# Tuning a minibinder against a YCII-related protein

The target is a YCII-related domain-containing protein from the Parcubacteria group, and the sequence shown may be one domain of it. The binding site combines helices bearing methionine and aromatic side chains with neighbouring strands and loops.

Target sequence: MKKYFVLYKASPEQFKKWMSTSKEEQQKGMEAWNAWIEKHKADIVDGGTPLSKVKQVTTKGVTDIHNDIGGYMIVQAESHEAAAKLMQDSPHFSDMEGADAGTIEVMEMPEWPTQ

Starting binder, 73 residues: SLEEIVERFLELFEEFAKKMDPSQRRRAERLLREFLDFVEDLEDDDYDEDYQYLAAAWMYLYLARQLMKLANE

The two are predicted to dock like this:
């Protein structure tokens, strides 16, 4: 199987909306995340971490920037399409209202020859 | 606000820590320290308030999930 790099993206507006929900709704969302991870544990290579504090590096120096990337994961799957389908039921979309929903990007990690 | 996110995490910590044995509680206290250190670093940085809020919210979701998972072990 190949590995696929998964980026979880959400805007500040999307997170502010989520954080304004009740504690009970937030706990249900966290339970959904834990259930999704358990359901797909055989497919998860790296459960990931939150991502923040972005530094952009160019030939002119290092600057602090913003992006909408909040977390990552690495999964394994039989194909790129199969990896993407794993994400369709992601709890990342649990507050689903069209343009208010976050997005997930799934990228292939090809095996690179050593030497 | 960052304060609201911290208050929500502390509420979850207290709720779940009551049910933990000493070993689980030590691991939960590490999660609490990680979260509080992260927020302190955010307050020291020159990032704007929306970015600080976003970063804290992602970390809150991550660490709160770990806390809930730990409580069920």
């Amino acid at each position: 199987m190949k590995k696929y790099f998964v980026l979880y993206k959400a805007s500040p507006e999307q997170f502010k909306k989520w954080m304004s929900t009740s504690k009970e709704e937030q706990q249900k969302g966290m339970e959904a995340w834990n259930a999704w991870i358990e359901k797909h544990k055989a497919d998860i290579v790296d459960g990931g971490t939150p991502l923040s504090k972005v530094k952009q590096v160019t030939t002119k120096g290092v600057t602090d920037i913003h992006n909408d990337i909040g977390g990552y994961m690495i999964v394994q799957a039989e194909s790129h399409e199969a990896a993407a389908k794993l994400m369709q039921d992601s709890p990342h979309f649990s507050d689903m209202e069209g343009a208010d929903a976050g997005t997930i990007e799934v990228m292939e990690m090809p095996e690179w020859p050593t030497q | 606000s960052l304060e609201e996110i911290v208050e929500r995490f502390l509420e979850l910590f207290e709720e779940f820590a009551k049910k933990m044995d000493p070993s689980q509680r030590r691991r939960a206290e590490r999660l609490l320290r990680e979260f509080l250190d992260f927020v302190e670093d955010l307050e020291d940085d020159d990032y704007d308030e929306d970015y600080q809020y976003l970063a804290a919210a992602w970390m809150y979701l991550y660490l709160a999930r770990q806390l809930m998972k730990l409580a069920n072990e």

All structures here are computed, and every binding outcome is a prediction from a modelled interface, not a measurement.

## Trial 1: A57L and L61M

What happens to binding if A57L and L61M are introduced? Predicted binding stays put, so the starting design stands.

The binder's larger Leu57 adds target Trp18 to its contacts, while Met61 exchanges target Met30 for Asp95 and Met96. Binder Tyr60 loses target Met19, so gains and losses may cancel.

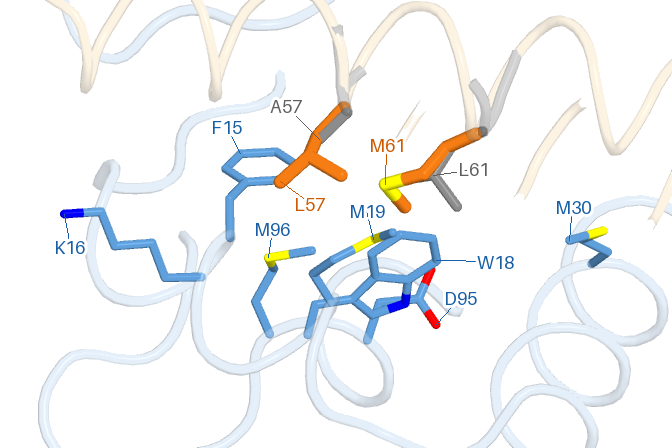
A57L and L61M near target Phe15, Trp18 and Met96, with old side chains gray, new ones orange and target residues blue. The close-ups each come from a single predicted structure, whose polar contacts are dashed; the discussion ignores those that don't recur across predictions.

## Trial 2: R65E

Does R65E leave affinity intact? No, predicted affinity drops, and the mutation is discarded.

Binder Arg65, on helix 3, lies against target Met30 and Trp33 and hydrogen-bonds to Asn34. Glutamate cannot be placed reliably, suggesting that a shorter, acidic side chain suits this surface poorly.

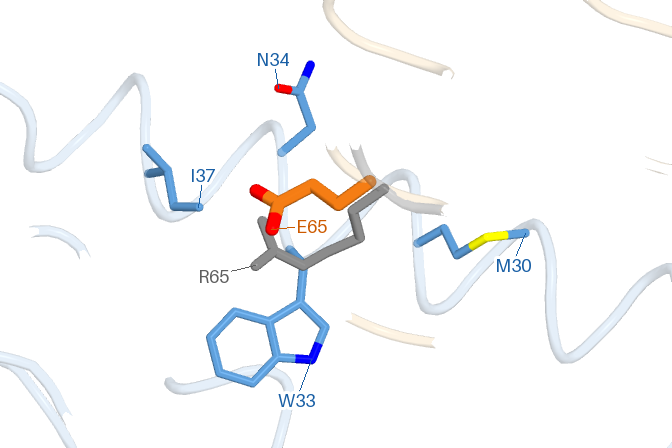
R65E with target Met30, Trp33 and Asn34.

## Trial 3: W58N

Does W58N damage the interface? No, it is predicted to benefit binding, and it is kept.

Like tryptophan, binder Asn58 touches target Phe15 and Gly70, but its amide also hydrogen-bonds to the backbone of Leu51 and Gly70. This exposed backbone apparently prefers a small polar partner to a bulky ring.

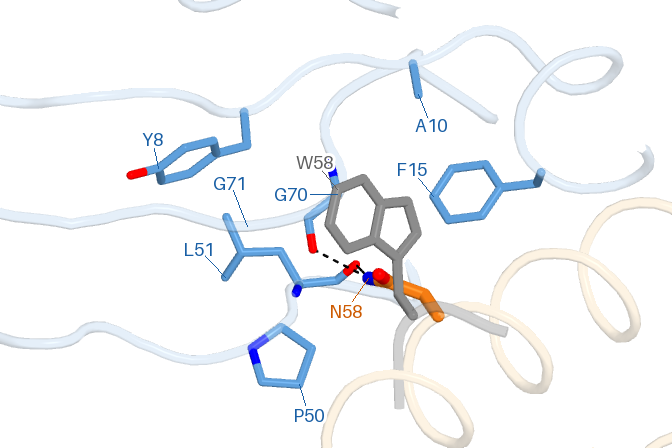
W58N with target Phe15, Leu51 and Gly70.

## Trial 4: D45E and L54A

Do D45E and L54A help or harm binding? They help in the model, and both join the best design so far.

In the binder's loop, Glu45 gives up aspartate's salt bridge to target Lys53, which binder Phe38 now touches. Binder Ala54 keeps target Pro12 and Phe15 but loses His66. A smaller side chain may let helix 3 settle better, though neither mutation is tested alone.

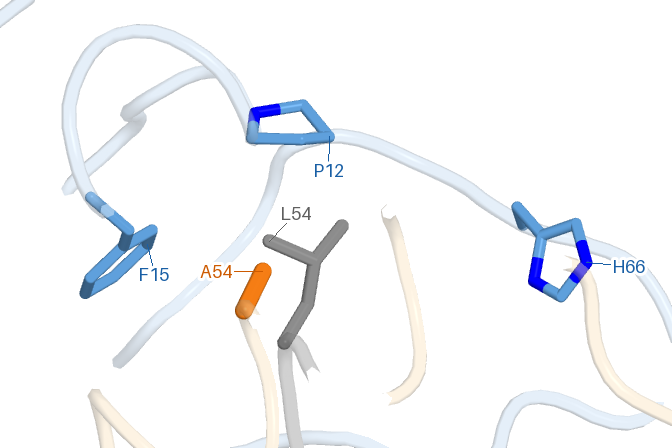
L54A with target Pro12, Phe15 and His66.

## Trial 5: I5F and Y51H

How do I5F and Y51H change binding? They leave predicted binding about as it is, and neither is kept.

Binder Phe5 meets target Met19 as isoleucine does, and binder His51 preserves tyrosine's contacts with target Pro12 and His66. Neither new ring finds a new partner.

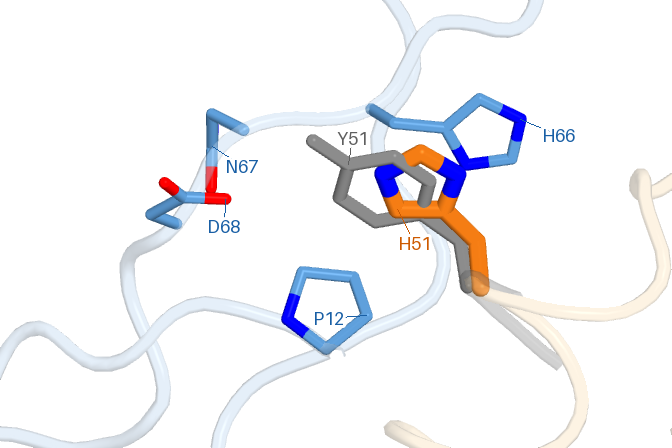
Y51H with target Pro12 and His66.

## Trial 6: E11R, E15H and A54V

What happens when E11R, E15H and A54V go in together? Predicted binding decreases, so all are dropped.

Binder His15 loses glutamate's salt bridge to target Lys23, and binder Arg11 finds no stable partner. Binder Val54 touches the same residues as alanine. Removing negative charge near the lysine plausibly contributes.

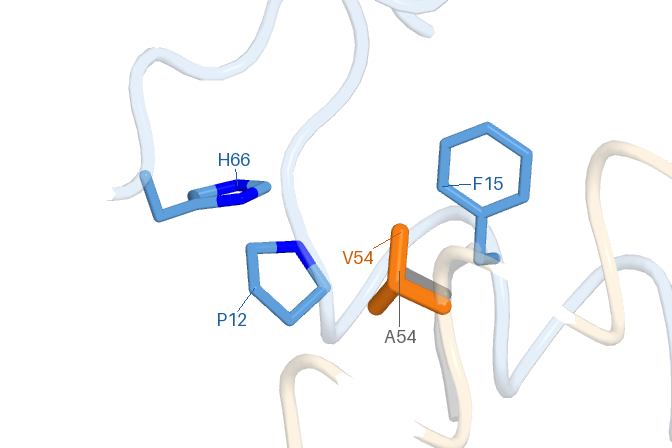
A54V with target Pro12, Phe15 and His66.

## Trial 7: L61M, Y62W and K69A

Do L61M, Y62W and K69A leave affinity unchanged? No, predicted affinity increases, and all three carry forward.

Binder Tyr62 touches only target Pro50, whereas tryptophan's broader ring also covers Gly48, Thr49 and Gly71. Flexible binder Met61 reaches beyond target Trp18 to Phe15, Asp95 and Met96, and binder position 69 remains peripheral. Because L61M accompanies no gain in trial 1, tryptophan is the likelier contributor, but it is not isolated.

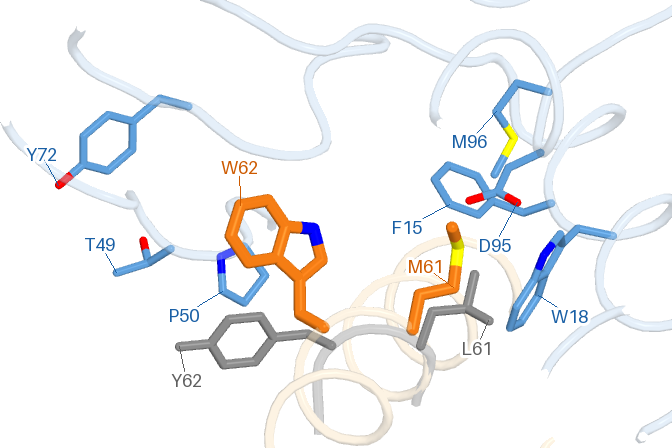
Y62W and L61M with target Trp18, Thr49, Pro50 and Met96.

## Trial 8: E15D

Does E15D damage the interface? No, binding is expected to hold, but without a gain Glu15 stays.

Binder Asp15 trades a hydrogen bond to target Gln27 for a salt bridge to Lys23. Either acid seems to serve on this part of helix 1.

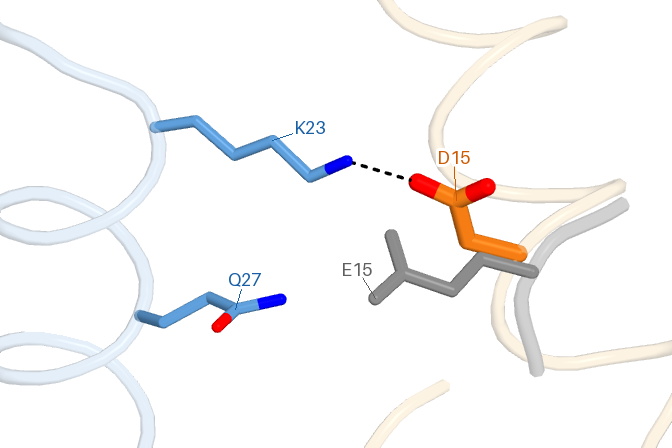
E15D with target Lys23 and Gln27.

## Trial 9: E11D and R65Y

Do E11D and R65Y help or harm? They harm predicted binding and are set aside.

The shorter binder Asp11 loses a salt bridge to target Lys23. Binder Tyr65 still rests on target Met30 and Trp33, but hydrogen-bonds to Trp33 and Asp95 instead of Asn34. Either mutation could be responsible.

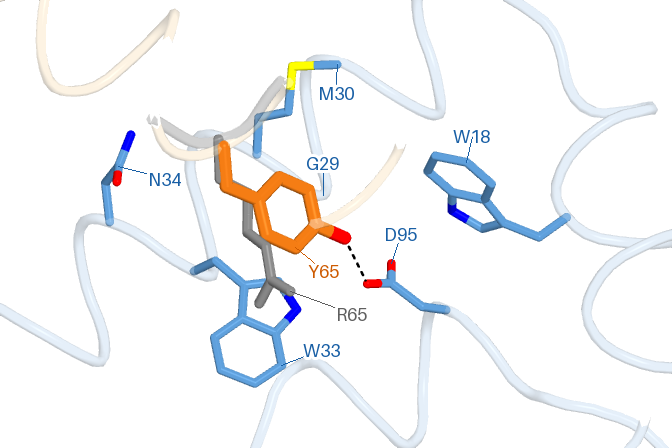
R65Y with target Met30, Trp33, Asn34 and Asp95.

## Trial 10: L12I and N72K

How do L12I and N72K change binding? They boost it in the model and enter the best design so far.

Binder Ile12 keeps target Gln27 and Met30 and adds Lys23, while binder Tyr60 gains packing against target Gln26 and Met30. Isoleucine's different branching may improve the fit. Binder position 72 has no lasting contact before or after, though an indirect effect remains possible.

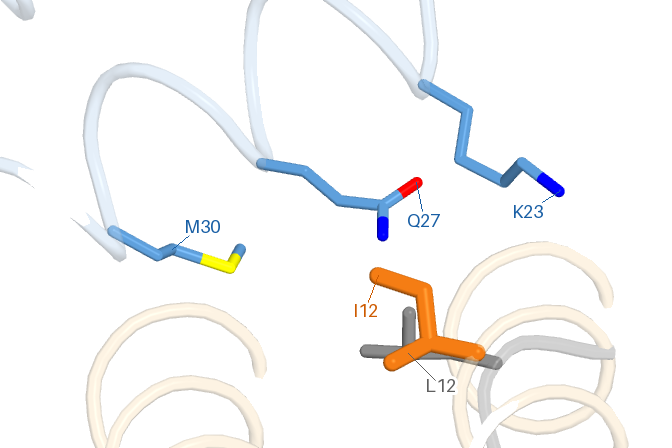
L12I with target Lys23, Gln27 and Met30.

## Trial 11: A54N and W62Y

What follows from introducing A54N and W62Y? Computed binding decreases, and neither is retained.

Binder Tyr62 holds target Thr49 and Pro50 but loses Gly48 and Gly71, whereas binder Asn54 keeps alanine's partners. The smaller ring may explain the decline, although binder Ile12 also loses packing.

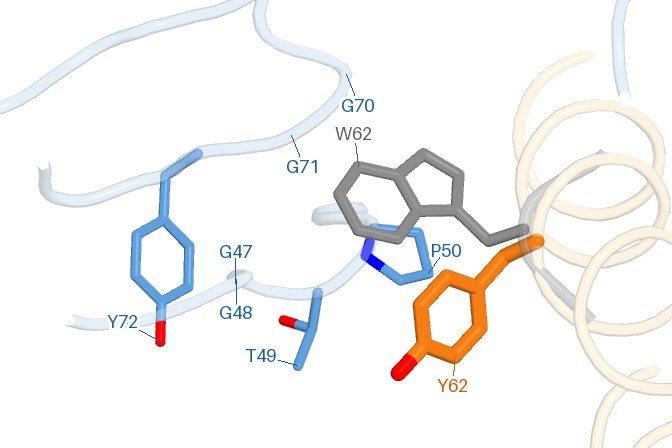
W62Y with target Gly48, Thr49, Pro50 and Gly71.

## Trial 12: I5V, M61R and R65L

Is affinity intact after I5V, M61R and R65L? No, predicted affinity drops, so the set is rejected.

Binder Val5 still touches target Met19. Binder Arg61 gains a hydrogen bond to target His92 and a salt bridge to Asp95, while binder Leu65 loses the backbone hydrogen bond with target Asn34. That loss, or the cost of burying a charge beside target Trp18, may outweigh the new bonds.

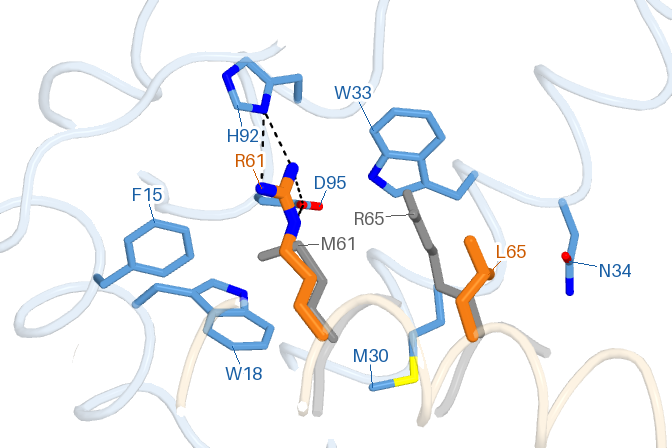
M61R and R65L with target Trp18, Asn34, His92 and Asp95.

## Trial 13: D41E

Does D41E damage the interface? No, modelled binding holds about level, and Asp41 stays.

On binder helix 2, the longer Glu41 forms a salt bridge with target Lys53, which aspartate only grazes. Such pairs often bring little at a surface, where water competes for both charges.

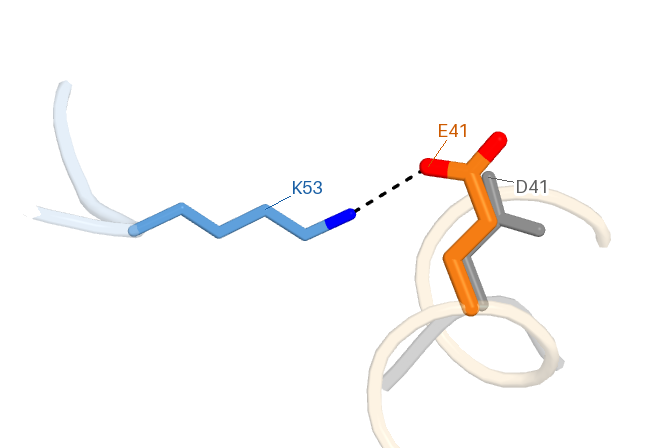
D41E with target Lys53.

## Trial 14: E15D, Y60M and W62Y

Do E15D, Y60M and W62Y help or harm? They harm predicted binding, and none carries forward.

Binder Met60 keeps target Trp18 and Met19 but loses Met30 and tyrosine's hydrogen bond to Gln26. Binder Tyr62 retains only target Pro50. Since E15D alone is neutral earlier, the aromatic replacements are the likelier causes.

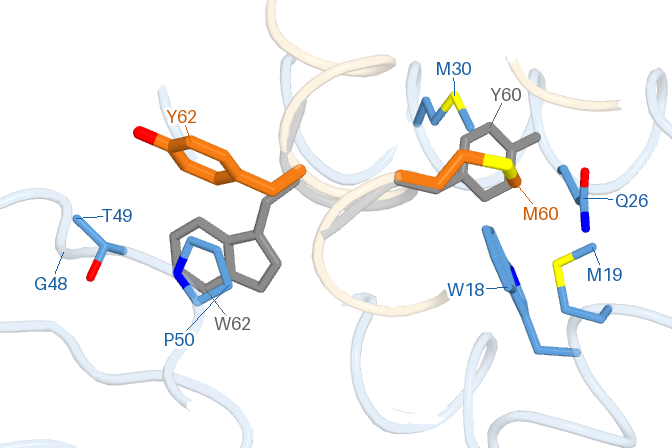
Y60M and W62Y with target Trp18, Gln26, Met30 and Pro50.

## Trial 15: E11K, Y51E and Y53E

How do E11K, Y51E and Y53E affect binding? They erode it in the model and are discarded.

Binder Glu51 keeps target His66 but loses Pro12. Binder Glu53 loses target Met19 and scarcely reaches Lys16, and binder Lys11 has no steady partner. Acids appear to be poor substitutes for rings against these nonpolar surfaces.

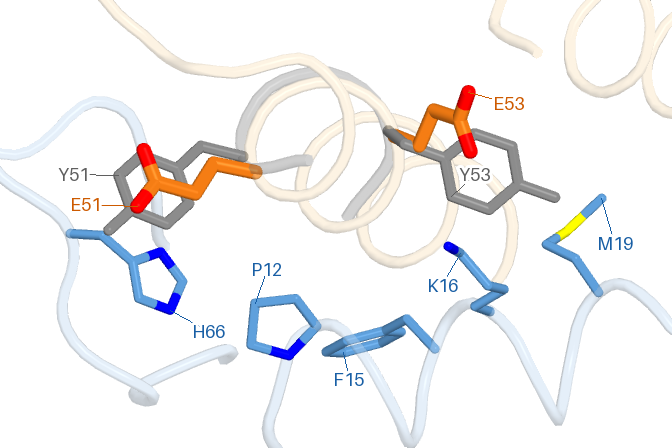
Y51E and Y53E with target Pro12, Lys16, Met19 and His66.

## Trial 16: R8Y and E11R

What happens to binding with R8Y and E11R? It is predicted to fall sharply, so neither is kept.

Binder Arg8 lies along target Lys23 and hydrogen-bonds to Gln26 and the Thr21 backbone. Tyrosine replaces all this with a contact to target Met19. Losing that network probably matters, though binder Arg11 also puts positive charge near the target's lysine.

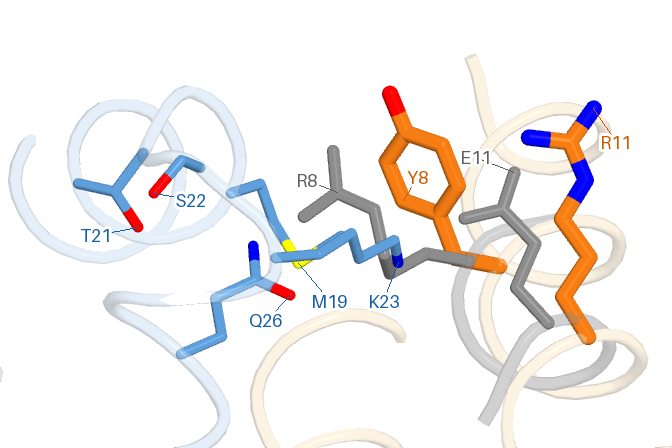
R8Y and E11R with target Met19, Thr21, Lys23 and Gln26.

## The resulting design

The best design overall comes from trial 10 and carries L12I, D45E, L54A, W58N, L61M, Y62W, K69A and N72K. It is predicted to bind far better than the start, with a confidently modelled interface.

Final sequence: SLEEIVERFLEIFEEFAKKMDPSQRRRAERLLREFLDFVEDLEDEDYDEDYQYAAAANMYMWLARQLMALAKE

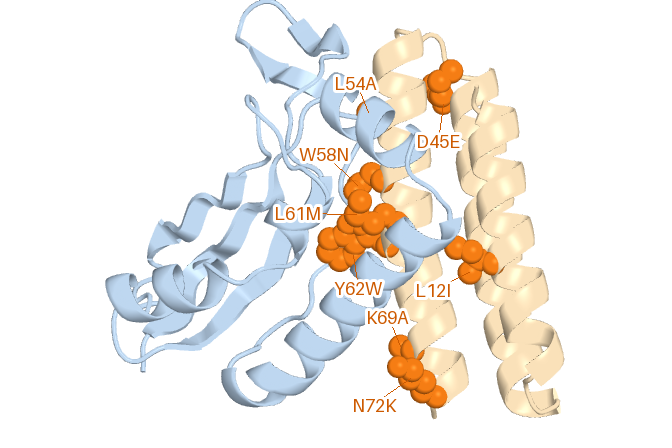
The final complex, with the target pale blue, the binder pale orange and mutated side chains as orange spheres.

## What this target wants

The predictions favor a binder whose helix 3 carries most of the interface. Its Asn58 offers a small amide to target backbone, the only gain traced to a single mutation. Combined mutations point to a broad Trp62 over the target's Pro50 loop, a small Ala54, an uncharged Met61 and rings at binder positions 51, 53 and 60. Binder Arg65 fares better than glutamate, and than tyrosine or leucine within their combinations.

On binder helix 1, the predictions favor hydrogen-bonding Arg8, nonpolar Ile12, and Glu11 with an acid at 15 near target Lys23. They discourage removing those acids, shrinking Trp62, swapping packing rings for charges, or counting on an extra salt bridge alone.